# Nanobody design against a DUF4806 domain-containing protein from Aphidinae

Target sequence: MSADCPLPIDNEIDLNILEDKTLGDLKFKNNLIHELSCVGGKHLKAAVKRIMSKLFTNSFLSMFSFSGKKGKKKFCDLFILPIILKSIKKQLKFKNTSDHEIEEPIKIYLAQAPFADKNKK

Starting nanobody, numbered sequentially rather than by an antibody scheme: QVQLVESGGGLVQSGDSLRLSCTASGRDFIIFGMGWYRQAPGKRRELVADIAGYGRTDYADSVKGRFTISRDNTKDTVYLQMNSLKPEDTAVYYCNARRTSLDLDYWGKGTQVTVSS

Co-folded model of the target and the binder:
């Protein structure tokens, strides 16, 4: 993982840096997809949870909803979303999983993020 | 700084089609998500259609199947194709450009669409 883009992301500045690197640096983008494809997970929901927790703190994600309703920031606007989708589909057992199927556990993870700090350790 | 100029509005009859265009200038267009919003008299501004920088589209339920958003990154332009127009589609239509990671949000001055029955 690159030292130039620390994970998990907990602020807007680091989010912008991550997005800029995924747009402008193909080596960084491909390495990130590979790293995220390797986090494991027995089921789709578990794999998505592991990717999301590696990328973002729950406190930062509490500012987002998937579609950006009710004043929240729009997660599906982020250039990181297609990277997450590709990372899941790179895994053989999820190769044929639709975008919609992957997005559903992302939506759930975002909805739960405001409450997740109660789940310490 | 981004400037947005809408065009293509007008007066049409129910069932007609219109195509709105919005041209962006000032900054690298591809880093922005683009959207169309509308505001009818006495109502709040509402999302109509939305297109992310990477291409994902989303639509309000009321326009799904009738409206299509698209973008041409070589012309820094976003389009709204509006088919099967209804009187309830009457509104001022606003173009929006946003970069969520920078909390940036830019708006055009709007173009009027009026659909008579």
């Amino acid at each position: 993982m690159s030292a130039d883009c620390p994970l998990p992301i907990d602020n807007e500045i680091d989010l912008n840096i991550l997005e800029d690197k995924t747009l402008g640096d193909l080596k960084f983008k491909n390495n990130l997809i590979h790293e995220l494809s390797c986090v494991g997970g027995k089921h789709l929901k578990a794999a998505v949870k592991r990717i999301m927790s590696k990328l973002f703190t729950n406190s930062f994600l509490s500012m987002f909803s998937f579609s950006g309703k009710k004043g929240k920031k729009k997660f599906c606007d982020l250039f990181i979303l297609p990277i997450i989708l590709k990372s899941i589909k790179k895994q053989l057992k999820f190769k044929n999983t639709s975008d919609h199927e992957i997005e559903e556990p992302i939506k759930i993870y975002l909805a739960q993020a405001p409450f997740a700090d109660k789940n310490k350790k | 700084q981004v400037q947005l100029v809408e065009s293509g509005g007008g007066l049409v009859q129910s069932g007609d089609s219109l195509r709105l265009s919005c041209t962006a200038s000032g900054r690298d267009f591809i880093i922005f998500g683009m959207g169309w919003y509308r505001q009818a008299p006495g109502k709040r501004r509402e999302l109509v259609a939305d297109i992310a920088g990477y291409g994902r589209t989303d639509y309000a339920d009321s326009v799904k199947g009738r409206f299509t958003i698209s973008r041409d990154n070589t012309k820094d332009t976003v389009y709204l194709q509006m088919n099967s127009l209804k009187p309830e589609d009457t509104a001022v239509y606003y173009c929006n450009a946003r970069r969520t990671s920078l909390d940036l949000d830019y708006w055009g001055k709007g173009t009027q669409v009026t659909v008579s029955s």

All structures and effects on binding described here are computed predictions, not measurements.

## Trial 1: Tyr54Ile

The swap Tyr54Ile in CDR2 is expected to hurt binding severely. In the parent, the tyrosine lies against target Cys76, Asp77, Leu78, Phe79 and Pro82 and hydrogen-bonds to the Cys76 backbone. The variant has no reliable pose. Isoleucine probably lacks the reach and broad face needed to cover this largely nonpolar patch.

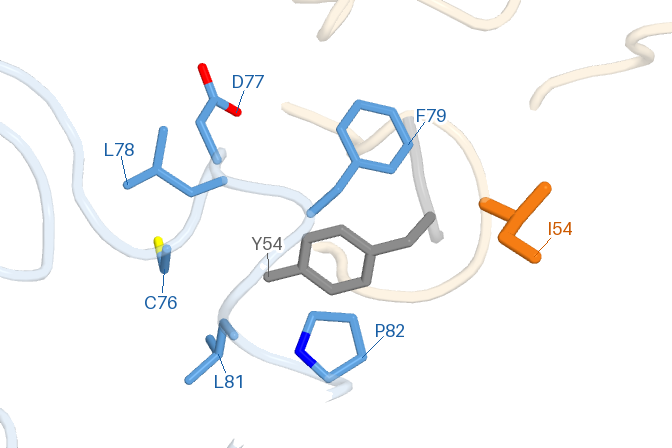
Tyr54Ile overlaid on the parent's pose near target Cys76, Phe79 and Pro82, with the old side chain gray, the new one orange and target residues blue. Only one of the repeated predictions is pictured each time, with dashes for its possible hydrogen bonds; a bond that most other predictions lack is treated as absent in the text.

## Trial 2: Thr100Tyr

For Thr100Tyr in CDR3, the predicted effect is strongly negative. The small threonine touches target Lys73 and Leu78 and hydrogen-bonds to Asp77. With tyrosine the binder cannot be placed with confidence, suggesting that a large ring does not fit here.

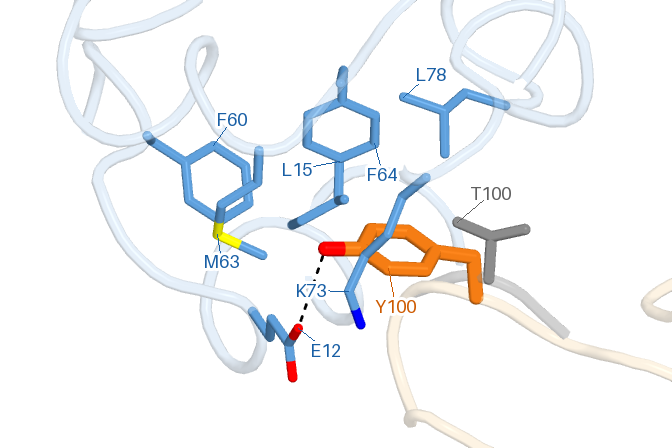
Thr100Tyr with target Leu15, Lys73 and Leu78.

## Trial 3: Arg99Tyr

Arg99Tyr in CDR3 leaves predicted binding about the same. Arginine forms salt bridges with target Glu19 and Asp20 and a hydrogen bond with Asn16. Tyrosine hydrogen-bonds to Asn16 and Asp20, so a neutral polar group appears to serve about as well as a charge. The parent keeps Arg99.

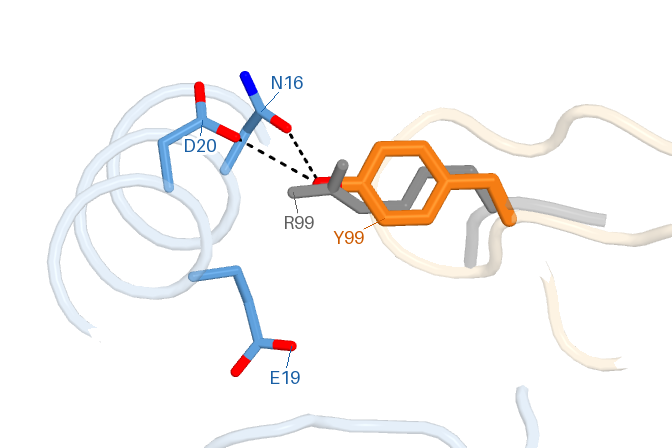
Arg99Tyr with target Asn16, Glu19 and Asp20.

## Trial 4: Ile31Leu/Arg56Tyr

Together, Ile31Leu and Arg56Tyr are predicted to improve binding. In CDR1, isoleucine only grazes target Leu23 and Phe79, whereas leucine rests against them. In CDR2, Tyr56 keeps arginine's contacts with target Phe66 and Cys76 and replaces the Glu103 salt bridge with packing.

Binder Tyr54 also gives up its Cys76 backbone bond and Asp77 contact, reaching target Leu81 and Leu85 and hydrogen-bonding to Glu103. Better nonpolar coverage may explain the gain, though this trial cannot divide the credit. The double variant becomes the parent.

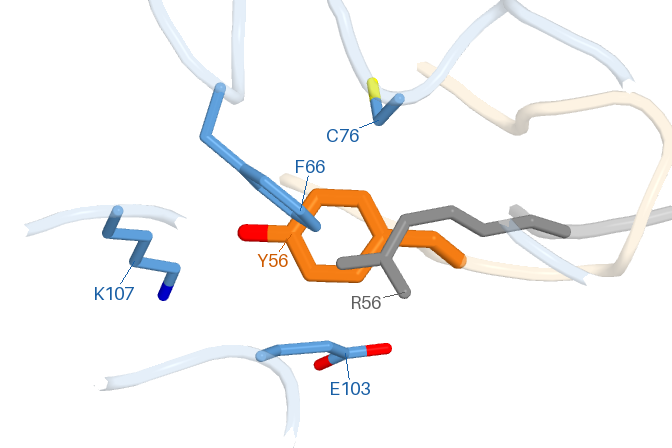
Arg56Tyr with target Phe66, Cys76, Glu103 and Lys107.

## Trial 5: Tyr56Leu

Predicted binding is much weaker with Tyr56Leu. Of the tyrosine's target partners, Phe66, Cys76 and Glu103, leucine retains only Cys76. Binder Tyr54 also loses target Leu85 and its hydrogen bond to Glu103. Hydrophobicity alone seems insufficient at position 56, where the side chain has a wide surface to span.

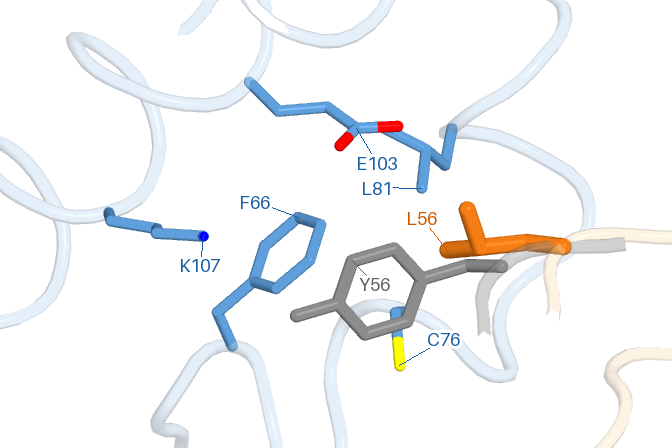
Tyr56Leu with target Phe66, Cys76 and Glu103.

## Trial 6: Arg98Tyr

Arg98Tyr in CDR3 is predicted to impair binding greatly. The arginine forms a salt bridge with target Asp77 and lies against Lys74, despite their like charges. No dependable pose emerges with tyrosine. The Asp77 pairing may be an important anchor, although the ring's shape could also be at fault.

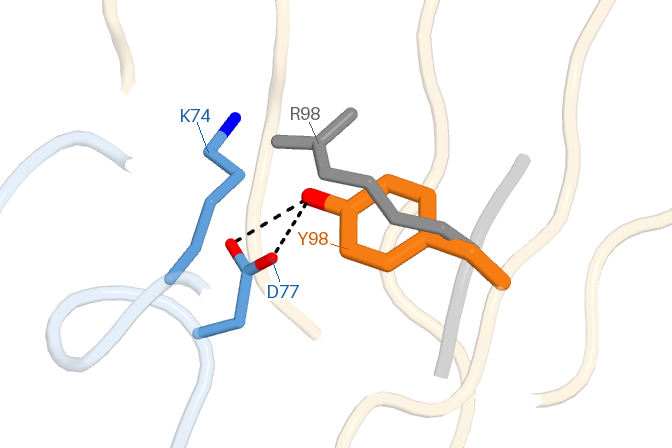
Arg98Tyr with target Lys74 and Asp77.

## Trial 7: Leu31Asp/Tyr56Arg

The Leu31Asp/Tyr56Arg variant is inferior by the score. Asp31 still touches target Leu23 but loses Phe79, placing a charge beside a nonpolar surface. Arg56 contacts target Phe66 and Cys76 and restores the Glu103 salt bridge, while binder Tyr54 returns to the Cys76 backbone and leaves Leu81, Leu85 and Glu103. Either swap could contribute, and neither is kept.

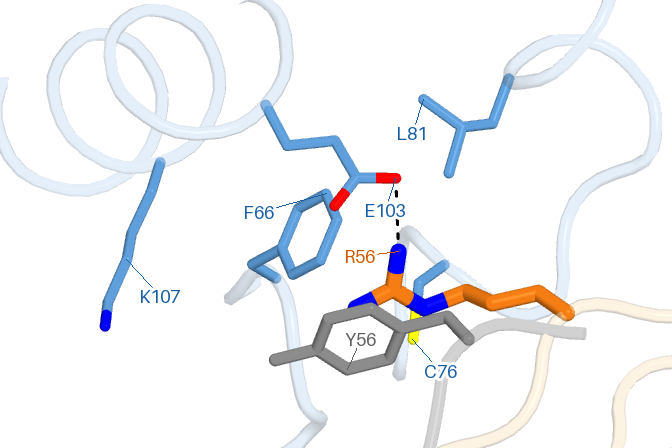
Tyr56Arg with target Phe66, Cys76, Leu81 and Glu103.

## Trial 8: Ala52Glu/Asp58Ser

Combining Ala52Glu and Asp58Ser in CDR2 has a large negative predicted effect. In this parent, Ala52 sits against target Cys76, and Asp58 forms a salt bridge with Lys69 in a target loop. The variant's placement is uncertain. Glutamate may crowd Cys76 or repel nearby Asp77, and serine cannot form a salt bridge, but these effects are not separated.

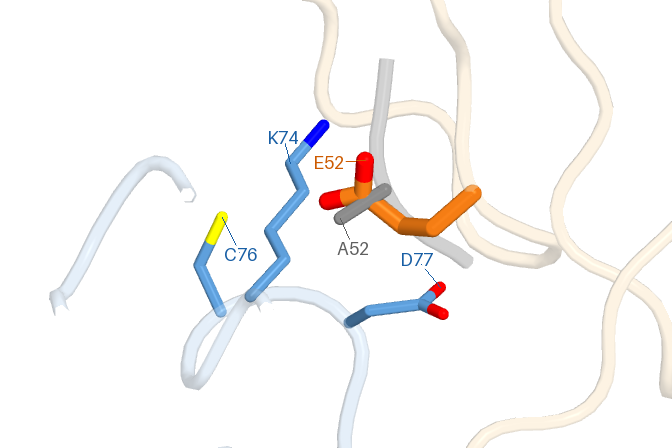
Ala52Glu with target Lys74, Cys76 and Asp77.

## Trial 9: Asp103Asn

Asp103Asn in CDR3 is expected to help. The binder's aspartate pairs with target Lys73 but also lies near the negatively charged Glu12. Asparagine, similar in size but neutral, hydrogen-bonds to Lys73 without that repulsion, which plausibly outweighs the lost salt bridge.

New hydrogen bonds also join binder Tyr56 to target Lys107, binder Asp58 to target Ser67, and the binder's Thr100 backbone to target Lys73. Asn103 is carried forward.

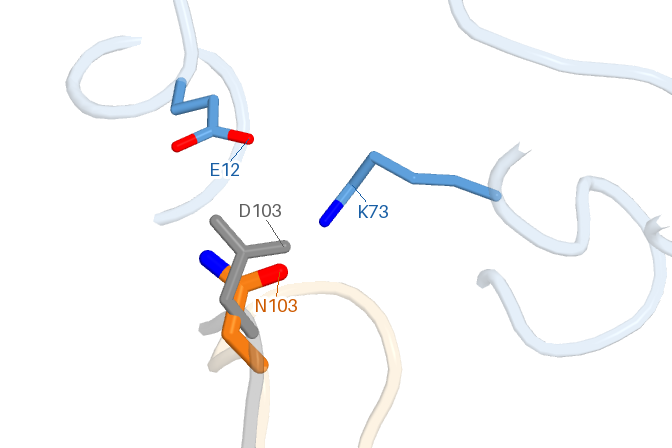
Asp103Asn with target Glu12 and Lys73.

## Trial 10: Ala52Val/Ser101Tyr

With Ala52Val and Ser101Tyr, predicted binding is far weaker. In the parent, Ala52 touches target Cys76, and Ser101 in CDR3 touches Leu15 on a target helix. The variant yields no trustworthy pose. Each swap enlarges a small residue already in contact, so crowding at either site is a possible cause.

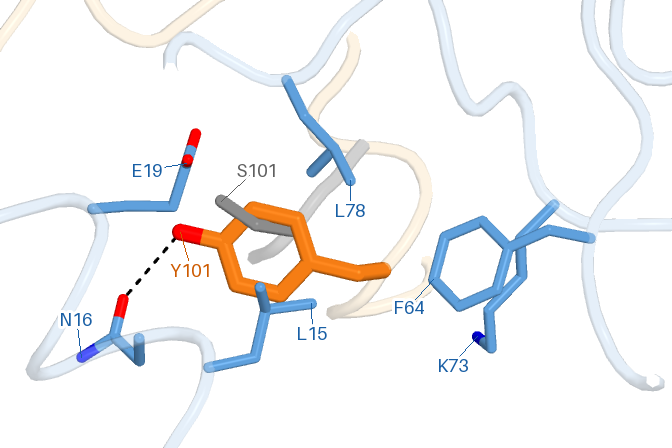
Ser101Tyr with target Leu15, Asn16 and Glu19.

## Trial 11: Arg98Tyr

Made in the parent carrying Asn103, Arg98Tyr is again expected to hurt badly. Here the arginine lies against target Lys74 and Asp77 and retains its salt bridge to Asp77. Tyrosine once more leaves the pose unresolved, supporting a preference for a flexible, positive side chain beside this aspartate.

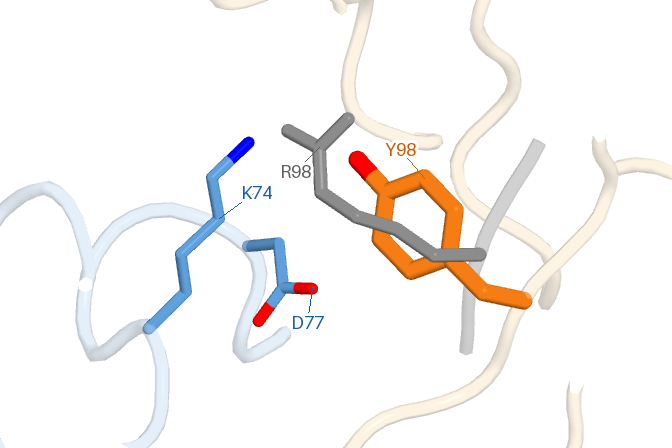
Arg98Tyr with target Lys74 and Asp77.

## Trial 12: Tyr56Arg

On its own, Tyr56Arg is predicted to impair binding. Arginine keeps target Phe66 and Cys76 and forms a salt bridge with Glu103, but loses the tyrosine's packing and hydrogen bond with Lys107. Binder Leu31 also parts from target Leu23 and Phe79, and binder Ala52 from Cys76. This isolates a benefit of tyrosine, whose neutral ring may suit the oppositely charged Glu103 and Lys107 better than a cation does.

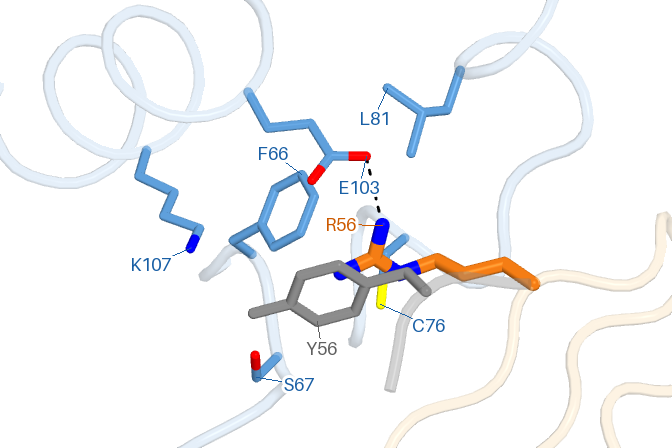
Tyr56Arg with target Phe66, Cys76, Glu103 and Lys107.

## Trial 13: Tyr56Val

Tyr56Val is markedly inferior by the score. No credible pose is found once the ring spanning target Phe66, Cys76, Glu103 and Lys107 is removed. Valine and leucine both cost more than the long arginine did, which suggests that reach matters at this position.

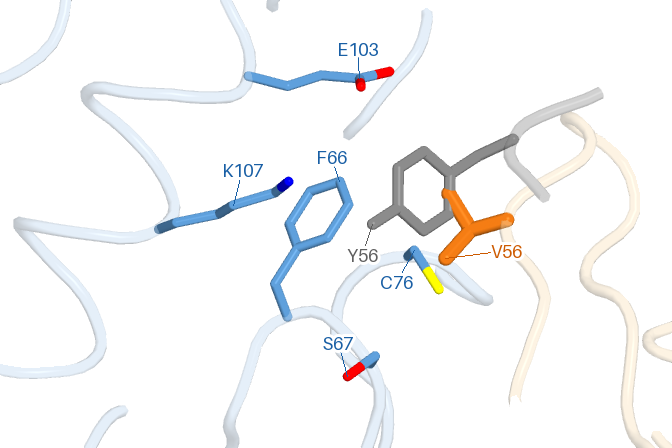
Tyr56Val with target Phe66, Cys76, Glu103 and Lys107.

## Trial 14: Leu31Val/Tyr54Ile

The predicted effect of Leu31Val/Tyr54Ile is strongly negative. The shorter Val31 keeps target Leu23 but loses Phe79. Ile54 contacts target Phe79, Leu81 and Pro82, giving up Cys76, Leu85 and the hydrogen bond to Glu103.

Binder Tyr56 and Asp58 also lose their hydrogen bonds to target Lys107 and Ser67, and new CDR3 contacts with target Glu12, Glu19 and Asp20 do not compensate. Tyr54Ile was damaging alone in trial 1, so it probably contributes, while the share of Val31 is unknown.

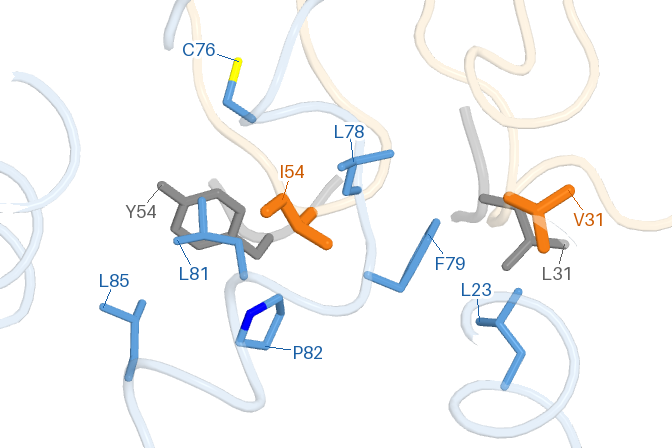
Leu31Val and Tyr54Ile with target Leu23, Phe79, Leu81, Pro82 and Leu85.

## Trial 15: Gly33Leu

Gly33Leu in CDR1 makes predicted binding much weaker. Glycine makes only marginal contact with target Asp77, and the leucine variant has no well-defined pose. A bulky nonpolar group may intrude on Asp77, the partner of binder Arg98 and Thr100, or disturb the shape of CDR1.

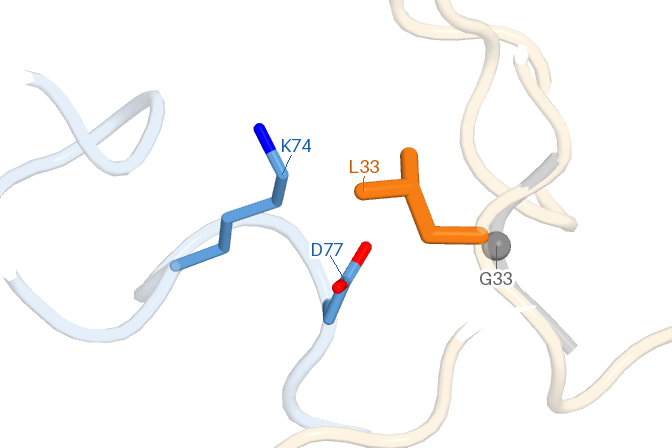
Gly33Leu overlaid on the parent's pose near target Lys74 and Asp77.

## Trial 16: Gly53His

The Gly53His variant is superior by the score. This CDR2 glycine has no consistent target contact, whereas histidine lies against target Asp77, Phe79 and Pro82 and hydrogen-bonds to the Leu78 backbone. Binder Asp58 also gains packing against target Ser67. The polar ring appears to fill unused space while supplying a partner for the backbone, and His53 joins the parent.

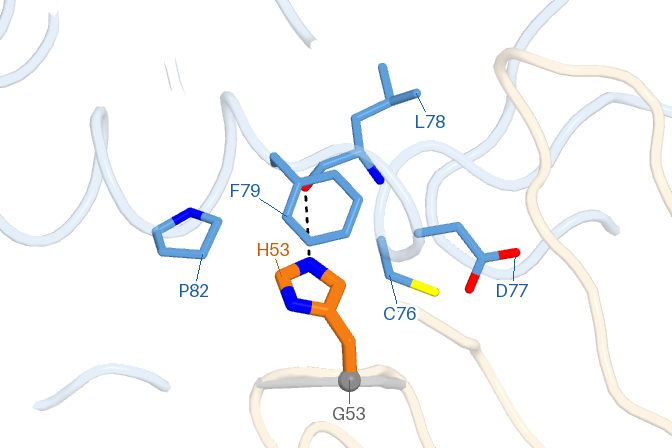
Gly53His with target Asp77, Leu78, Phe79 and Pro82.

## Trial 17: Tyr56Arg/Leu102Arg

Tyr56Arg with Leu102Arg is expected to hurt considerably. Arg56 touches target Phe66 and pairs with Glu103, but loses Cys76 and brings its positive charge close to Lys107. Binder His53 loses target Asp77 and the Leu78 backbone bond.

In CDR3, where Leu102 scarcely meets target Asn16, Arg102 packs against and hydrogen-bonds to it and forms a salt bridge with Asp20. These additions apparently cannot offset the disruption of CDR2, although the effect of Arg102 alone is untested.

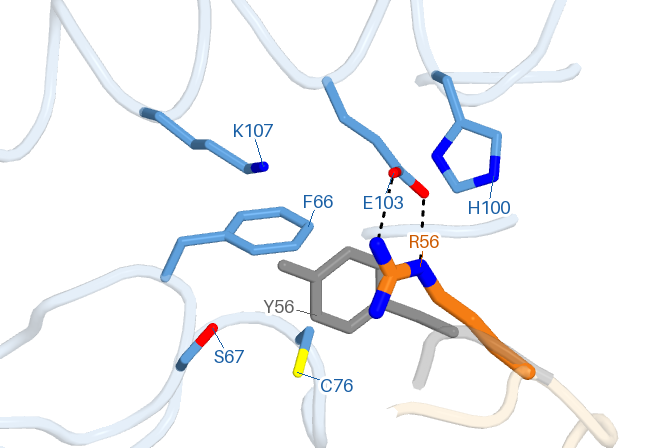
Tyr56Arg with target Phe66, Cys76, Glu103 and Lys107.

## Trial 18: Tyr54Gln

Predicted binding is weaker with Tyr54Gln. Glutamine hydrogen-bonds to the target's Cys76 backbone but loses the tyrosine's packing on Cys76, Leu81, Pro82 and Leu85 and its bond to Glu103. Since the nonpolar isoleucine fared poorly too, position 54 seems to benefit from having a broad ring and a polar tip together.

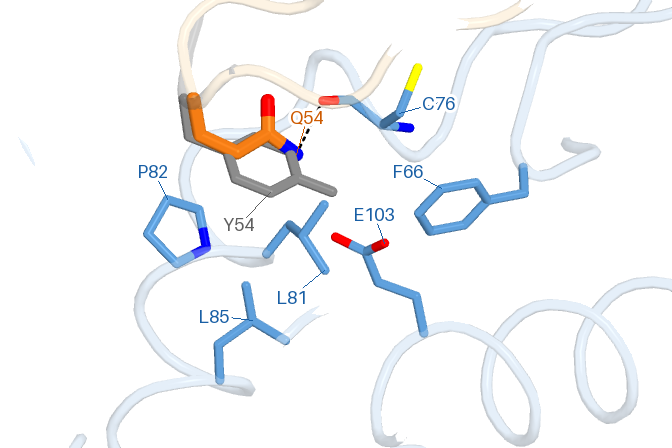
Tyr54Gln with target Cys76, Leu81, Pro82, Leu85 and Glu103.

## Trial 19: Leu31Phe/Asp58Thr

Leu31Phe/Asp58Thr is predicted to impair binding sharply. Phe31 touches target Leu23 and Phe79 as leucine does, so its contacts reveal no defect. Thr58 stays against target Ser67 but loses the hydrogen bond to it and the Lys69 salt bridge. Binder Asp50 also loses its salt bridge with target Lys74 and lies near the like-charged Asp77. Poorer charge pairing is a plausible cause, but neither swap is isolated.

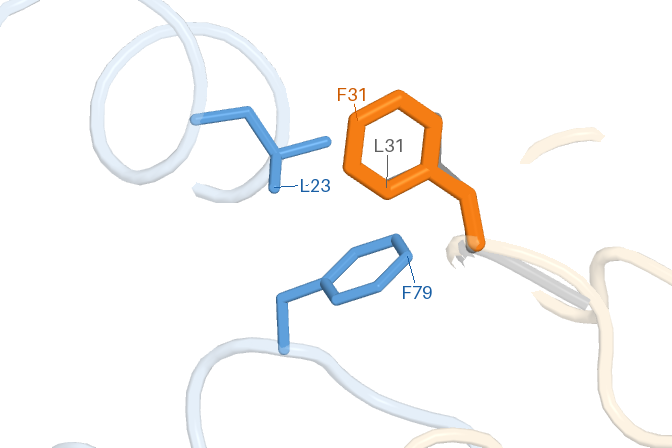
Leu31Phe with target Leu23 and Phe79.

## The final design and what the target favors

The best design is the trial 16 variant, carrying Ile31Leu/Gly53His/Arg56Tyr/Asp103Asn. Its predicted binding is far stronger than that of the starting nanobody, and its interface is modelled with confidence.

Final sequence: QVQLVESGGGLVQSGDSLRLSCTASGRDFILFGMGWYRQAPGKRRELVADIAHYGYTDYADSVKGRFTISRDNTKDTVYLQMNSLKPEDTAVYYCNARRTSLNLDYWGKGTQVTVSS

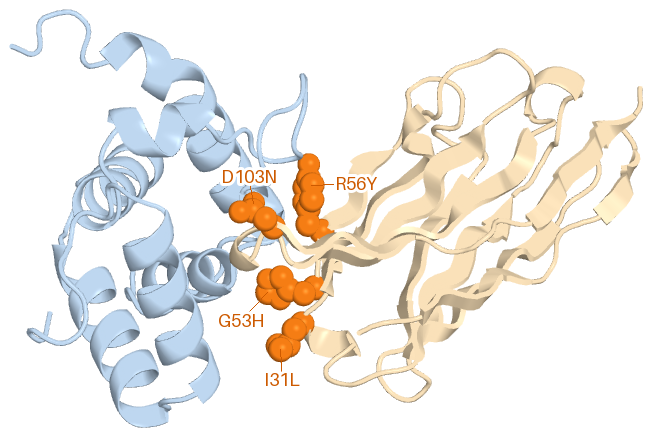
The final complex, with the target pale blue, the binder pale orange and side chains that differ from the start as orange spheres.

The predictions favor an interface carried by polar aromatic rings in CDR2. Binder His53 covers target Asp77, Phe79 and Pro82; Tyr54 spans Cys76, Leu81, Pro82 and Leu85; and Tyr56 extends from Phe66 to Glu103 and Lys107. Each also makes a hydrogen bond. Alongside them, binder Leu31 offers a nonpolar contact to target Leu23 and Phe79, though its benefit is never isolated.

Around this core, the favored design matches local charges. Binder Arg98 and Thr100 engage target Asp77, while binder Asp50 and Asp58 pair with target Lys74 and Lys69. Between target Lys73 and Glu12, binder position 103 does better with a neutral amide than with an acid. Position 99 tolerates either arginine or tyrosine.

The predictions argue against replacing either CDR2 tyrosine with a smaller side chain, returning arginine to position 56, or placing tyrosine at 98. They also disfavor added bulk at binder positions 33 and 100. Enlarging 52 or 101 and removing the acid at 58 look risky as well, although that evidence comes only from paired swaps.